The target is the 50S ribosomal protein L30e of a Candidatus Lokiarchaeota archaeon, or possibly one domain of it. The site is mostly helical: one stretch runs from Glu45 to Thr52, and another from Glu68 to Ser79, followed by a loop bearing Met80, Glu81 and Lys83. The binder is a nanobody, numbered sequentially along its chain. All structures are predicted, and every verdict on binding is computed from their interfaces rather than measured.

Target sequence: MPKRGKSRSYQKAKRKRRTAKKKQFDVNKLINIAVKTGKTIIGTERLKKYITKESLELIILANNCPEEIRMSIELMNSSMEEKIEVFNYPFSSWELGAAAGKPFMIASMGLIDPGDSTLIQDLDKARKVVAPPT

Starting nanobody: QVQLVESGGGLVQAGGSLRLSCAASGYTSDIIVYGWYRQAPGKERELVAGILVSSGRTYYADSVKGRFTISRDNAKNTVYLQMNSLKPEDTAVYYCAAVDGSRTFRPYWGQGTQVTVSS

Predicted structure:
């Protein structure tokens, strides 16, 4: 199947909530909970400023995050003592912004404290075999 | 703004060594990390090595670990990549990159220097 959910047109999706009720894992809901109950860094400029200064649990990149931004994050993350896990969010910065409850697009964001969200645990479960961190 | 100028590329036989240099000039005080990327024809760019300015902590891609060494001379604002035991698959254009924490999120890039390893 081409995607985890049913495809939908942009305009029709506004009235329909998450139409694929059969999914066990709703990443958008989990991101929303993390923003509302936890501690997050929203947006690429703030993430750049704090990536080496905060204890981030996760970096989330929208699927249309510009390549130069991805490269900057990659370079900064590679040299850290503890590399921060990167989640490639499967949708665009429009969807990531909406998931975070923001009225703007989000190309990248960081998660310091997931709060009440099980996002980190559910992402860990969704992965196949993972090499030990170094 | 920051300018990066690479040098030290060239043609070398397999098993040989090269040392690349990246001289940084301009407003360099806010740079937080330097790195070396490479791009072979028909392939996507890849991060080869990185060095964090504050701690000196380094990173190496698995394909070069044990053969390449990144280092930095703080006094000269120069970053080096010592490349030993070179293989034909190391043939690429090598780019110096820098990211600062205060002005722009885009990396600063050098012009690139060609490394060609003949068998």
């Amino acid at each position: 199947m081409p995607k985890r959910g049913k495809s939908r047109s942009y305009q029709k999706a506004k009235r329909k909530r998450r139409t694929a009720k059969k999914k066990q894992f709703d990443v958008n809901k989990l991101i929303n909970i993390a923003v509302k109950t936890g501690k997050t860094i929203i947006g690429t400029e703030r993430l750049k400023k704090y990536i080496t200064k905060e204890s981030l649990e996760l970096i989330i990149l929208a699927n249309n995050c510009p390549e130069e931004i991805r490269m900057s994050i990659e370079l900064m993350n590679s040299s850290m003592e503890e590399k921060i896990e990167v989640f490639n969010y499967p949708f665009s910065s429009w969807e990531l912004g909406a998931a975070a409850g923001k009225p703007f697009m989000i190309a990248s964001m960081g998660l310091i404290d997931p709060g009440d969200s099980t996002l980190i645990q559910d992402l860990d479960k969704a992965r196949k075999v993972v090499a030990p961190p170094t | 703004q920051v300018q990066l100028v690479e040098s030290g590329g060239g043609l070398v036989q397999a098993g040989g060594s090269l040392r690349l240099s990246c001289a940084a000039s301009g407003y360099t005080s806010d740079i937080i990390v330097y790195g070396w990327y490479r791009q072979a024809p028909g392939k996507e760019r890849e991060l080869v090595a990185g060095i964090l300015v504050s701690s000196g902590r380094t990173y190496y891609a698995d394909s070069v670990k044990g053969r390449f060494t990144i280092s930095r001379d703080n006094a000269k604002n120069t970053v080096y990549l010592q490349m030993n035991s070179l293989k034909p698959e190391d043939t690429a254009v090598y780019y110096c990159a820098a990211v600062d924490g205060s002005r722009t999120f885009r990396p600063y890039w050098g012009q690139g220097t060609q490394v060609t390893v003949s068998s």

At the outset, the nanobody's framework lies against target Met71, Glu74 and Leu75, while CDR1 meets Leu75 and Met76. CDR2 covers the end of that helix and the loop, and CDR3 spans both helical stretches. Each step makes one mutation in the template, the best design so far, and is judged against it.

The first step changes Thr104 to Tyr in CDR3 and is expected to hurt badly. The threonine hydrogen-bonds to target Lys48 through its backbone, whereas the tyrosine variant has no reliable placement on the target. Tyrosine has the same backbone atoms, so its bulky ring may instead disturb the shape of the loop.

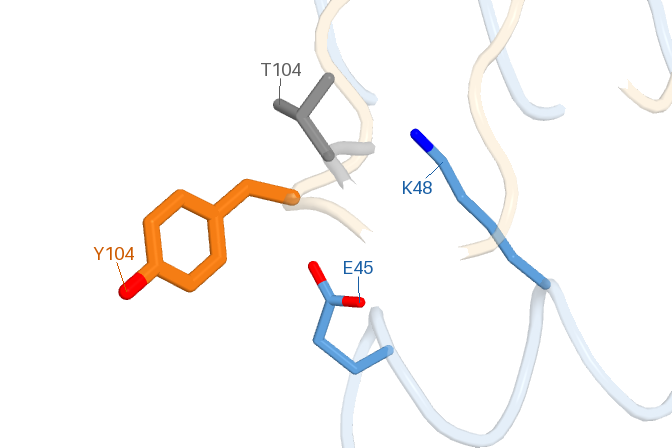
Thr104 to Tyr near target Glu45 and Lys48, with the old side chain in gray, the new in orange and target residues in blue. Throughout, dashed lines are the polar contacts of just the one model drawn; some don't hold up in repeat predictions, and the text doesn't count them.

Changing Thr104 to Gln is also expected to hurt greatly. Glutamine is polar and flexible, yet the complex again becomes uncertain, and the bond to target Lys48 cannot be confirmed. Polarity alone does not seem to substitute for threonine's short, branched shape.

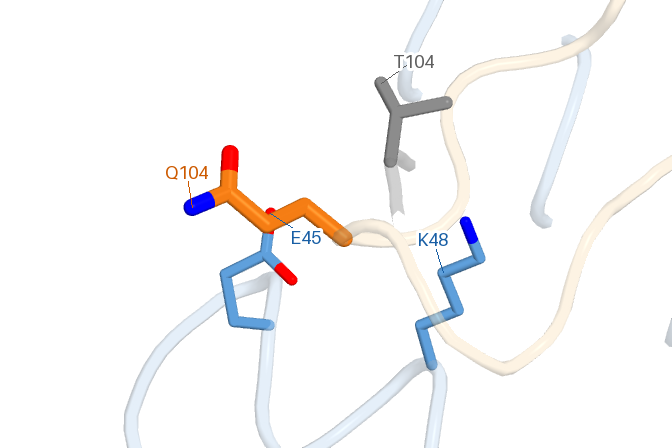
Thr104 to Gln, laid onto the template's pose, with target Glu45 and Lys48.

With Gly50 to Asn in CDR2, binding is expected to stay about the same. Glycine only grazes target Leu75 and Ser79; asparagine rests against both and hydrogen-bonds to the Leu75 backbone. Elsewhere, binder Arg103 gains a salt bridge to target Glu45, but binder Arg45 and Leu47 lose their hold on Met71 and Leu75, respectively. Gains and losses may cancel, and the template stands.

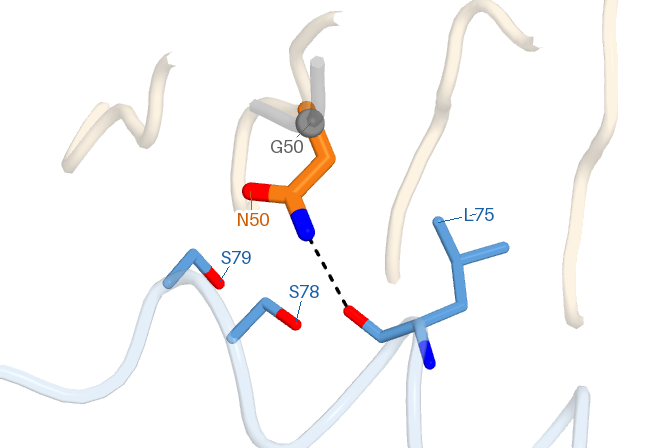
Gly50 to Asn beside target Leu75, Ser78 and Ser79.

Asp100 to Glu in CDR3 is expected to make little difference and is not kept. Aspartate makes a salt bridge and a backbone hydrogen bond to target Lys48, which the longer glutamate hardly contacts. A new salt bridge between binder Arg103 and target Glu45 may compensate.

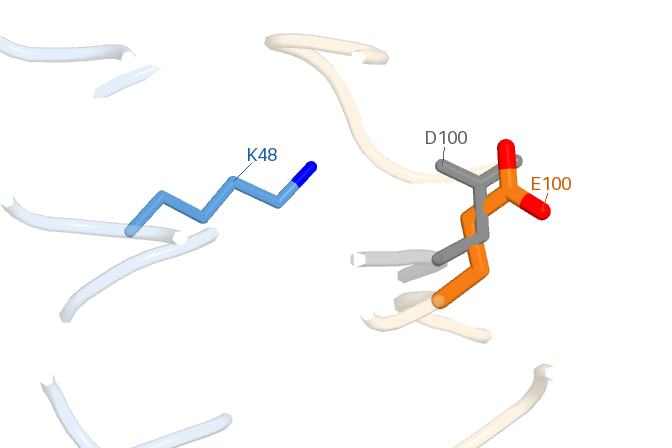
Asp100 to Glu next to target Lys48.

Next, Val99 to Ile in CDR3 is expected to hurt severely. Valine sits against target Ser72 and Met76, but with isoleucine the model finds no dependable binding arrangement. Since both are branched and hydrophobic, the likely difficulty is a lack of room for the extra carbon.

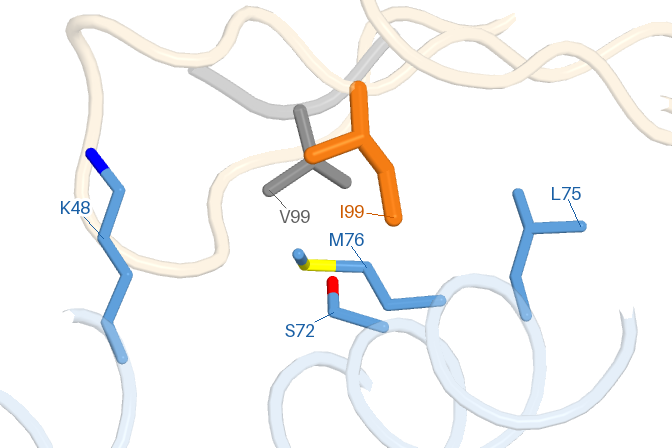
Val99 to Ile among target Lys48, Ser72, Leu75 and Met76.

In CDR1, Val33 to Ala is expected to hurt. Valine covers target Leu75 and Met76, and the alanine variant cannot be positioned with confidence. Trimming the side chain probably leaves this hydrophobic patch poorly covered.

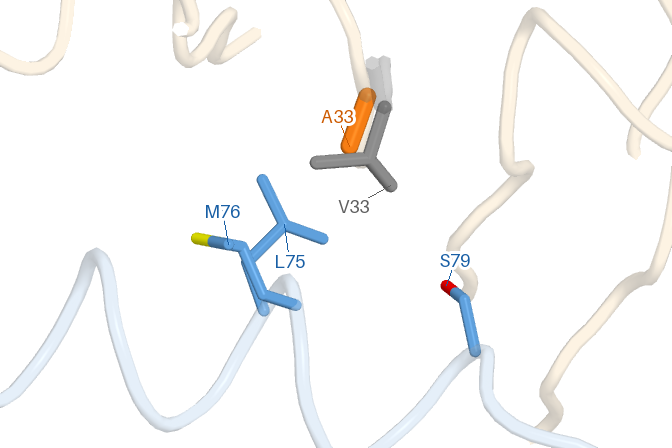
Val33 to Ala facing target Leu75, Met76 and Ser79.

Tyr59 to Ala, in CDR2, is likewise expected to hurt. The ring lies against target Ser78 and Lys83, and without it the nanobody's placement is doubtful. A methyl group presumably cannot reach across to the end of the helix.

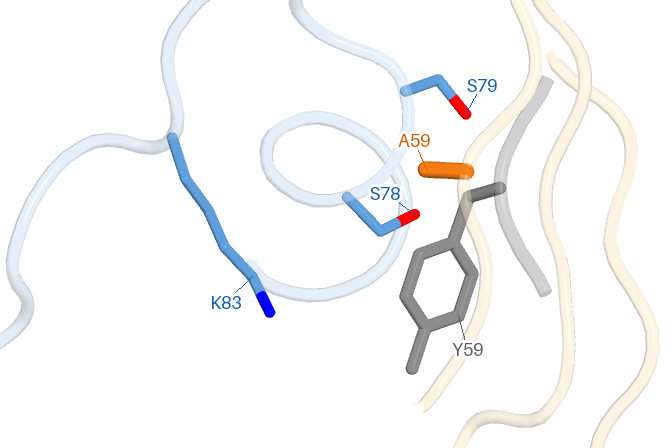
Tyr59 to Ala near target Ser78, Ser79 and Lys83.

Back in CDR3, Thr104 to Leu is expected to hurt, though less than the earlier replacements. The backbone bond to target Lys48 again gives way to an unresolved complex. Aromatic, polar and aliphatic substitutes all fall short, which suggests that threonine supports the loop's conformation, although the contacts do not show how.

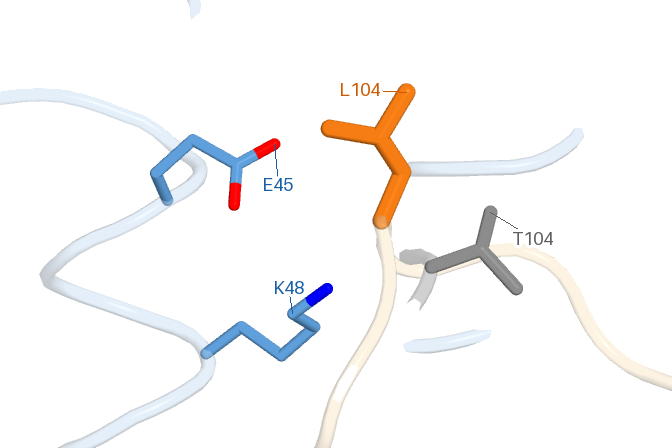
Thr104 to Leu with target Glu45 and Lys48.

Further along CDR3, Pro107 to Met is expected to help. Proline touches target Glu68, whereas methionine reaches Met71, Ser72 and Leu75, where a flexible, nonpolar chain plausibly suits the largely hydrophobic helix face. Binder Phe105 shifts too, leaving target Thr44 while gaining contact with Lys49 and a backbone hydrogen bond to Lys48. Binder Ile32 eases away from Met76, and Val99 from Ser72. This variant becomes the template.

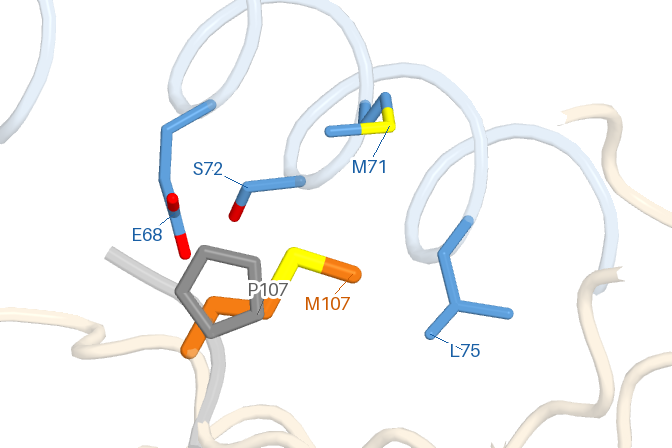
Pro107 to Met along target Glu68, Met71, Ser72 and Leu75.

On this background, Ile32 to Met in CDR1 is expected to hurt considerably. Isoleucine now only brushes target Thr52 and Met76, while methionine settles against Met76, and binder Val99 regains Ser72. These added contacts do not explain the outcome; the branched isoleucine may matter for the shape of CDR1 itself.

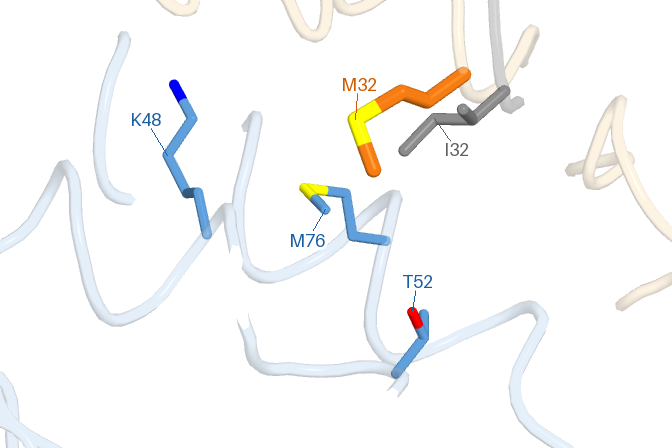
Ile32 to Met near target Lys48, Thr52 and Met76.

Gly35 to Tyr, also in CDR1, is expected to hurt a great deal. Glycine makes only glancing contact with target Leu75, and the tyrosine variant yields no credible complex. The small residue probably leaves space for the target helix, which a ring would obstruct.

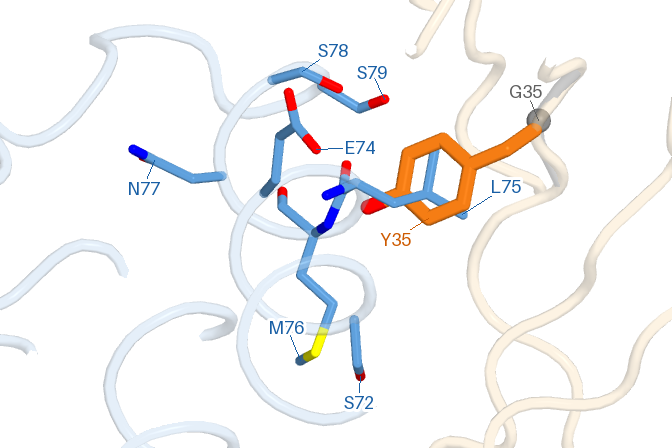
Gly35 to Tyr, laid onto the template's pose, with target Ser72 and Glu74 through Ser79.

The mutation of Leu52 to Ile in CDR2 is expected to hurt markedly. Leucine leans on target Ser79, but its isomer leaves the binding mode unsettled. Size and hydrophobicity are unchanged, so branching next to the backbone is the likely problem.

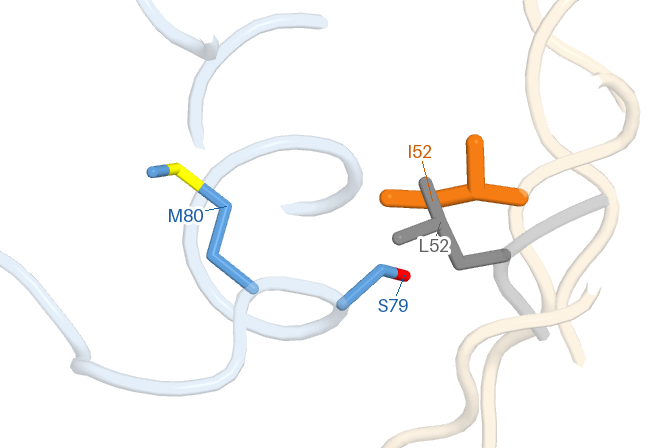
Leu52 to Ile beside target Ser79 and Met80.

For Tyr59 to Lys, the expectation is that it hurts substantially. Tyrosine rests on target Ser78 in this template, and the lysine variant has no trustworthy fit. Like alanine, lysine lacks the broad ring that seems useful here, and its charge may also be repelled by nearby target Lys83.

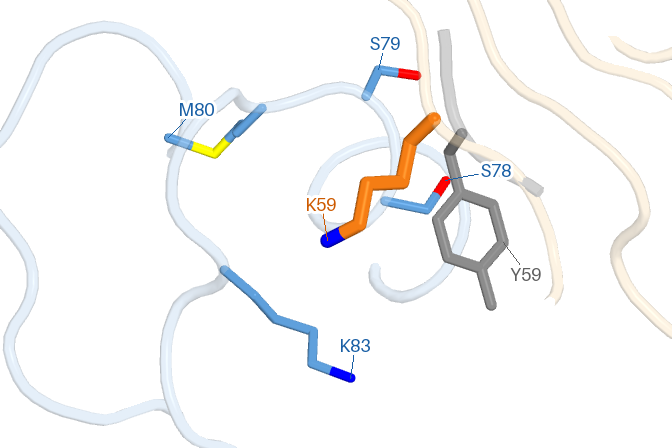
Tyr59 to Lys near target Ser78, Ser79, Met80 and Lys83.

Val33 to Ala, repeated on the template carrying Met107, is expected to hurt heavily. Valine still covers target Leu75 and Met76, and alanine again leaves the complex ill defined. The methionine's added contacts apparently cannot replace that cover.

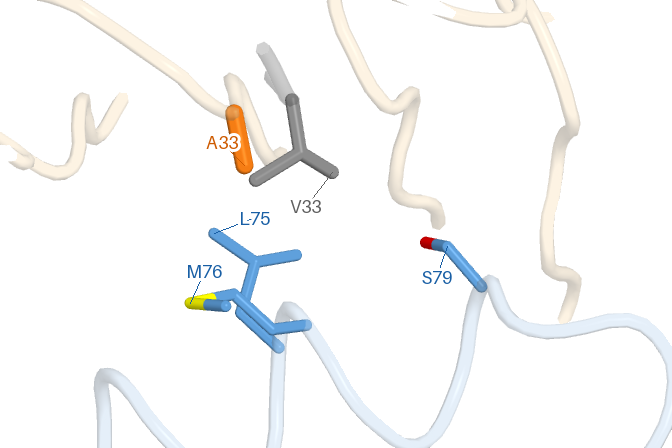
Val33 to Ala, in the Met107 template, opposite target Leu75, Met76 and Ser79.

Introducing Gly50 to Ser is expected to help. Where glycine scarcely reaches target Leu75 and Ser79, serine hydrogen-bonds to Ser78 and Ser79, and binder Val99 recovers its contact with Ser72. A small hydroxyl seems to fit without the framework contact losses seen with the larger asparagine, though that was tried on an earlier template. Ser50 is carried forward alongside Met107.

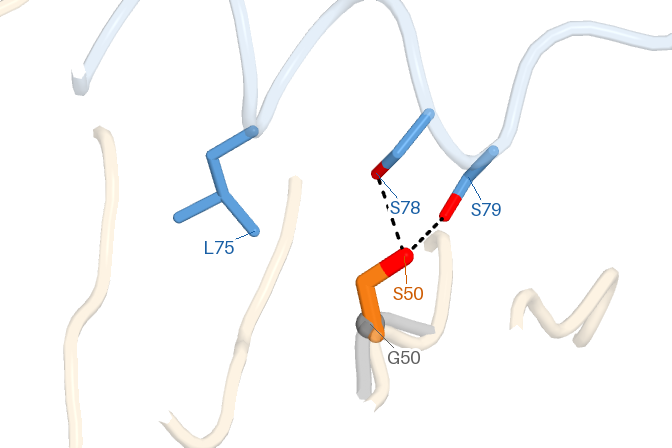
Gly50 to Ser with target Leu75, Ser78 and Ser79.

Nearby, Leu52 to Asn is expected to help. Leucine now lies against target Ser79 and Met80; asparagine keeps the Ser79 contact and hydrogen-bonds to both its side chain and its backbone. Binder Val33 also reaches Ser79, while Ser50 loses its bond to that residue, Arg57 moves off it, and Val99 leaves Ser72. Asparagine branches at the same carbon as leucine, unlike isoleucine, and so may preserve the fit while adding polar groups suited to the helix end. The mutation is kept.

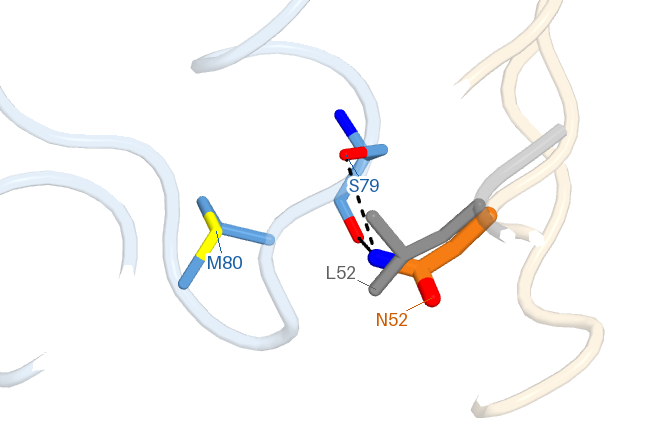
Leu52 to Asn against target Ser79 and Met80.

The best design overall thus combines Pro107 to Met, Gly50 to Ser and Leu52 to Asn. It is expected to bind far better than the starting nanobody, and its interface is modelled with confidence.

Final nanobody: QVQLVESGGGLVQAGGSLRLSCAASGYTSDIIVYGWYRQAPGKERELVASINVSSGRTYYADSVKGRFTISRDNAKNTVYLQMNSLKPEDTAVYYCAAVDGSRTFRMYWGQGTQVTVSS

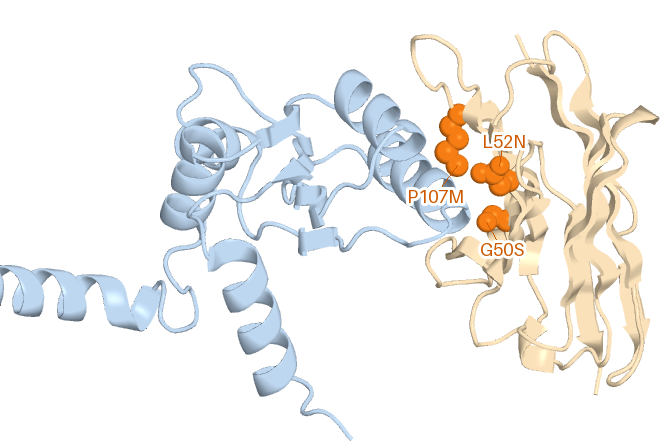
The final complex, with the target in pale blue, the binder in pale orange and the side chains that differ from the start as orange spheres.

Taken together, the predictions favor closely fitted hydrophobic cover for target Met71, Leu75 and Met76: valines at binder positions 33 and 99, and a long, flexible methionine at 107. Framework Tyr37, Leu47 and Trp109 border this patch, and Phe105 links Met76 to target Lys48 and Lys49, although these binder residues are untested by mutation. At target Ser78 and Ser79, the preference is for compact hydrogen-bonding side chains, serine at binder position 50 and asparagine at 52, with the ring of Tyr59 alongside.

The predictions also favor retaining binder Ile32, Gly35 and Thr104, despite their limited direct contact. They argue against bulk at 35, enlarging Val99, shrinking Val33, branching next to the backbone at 52 and removing the ring at 59. On this target, neither a conservative substitution nor an added contact is enough to ensure better predicted binding.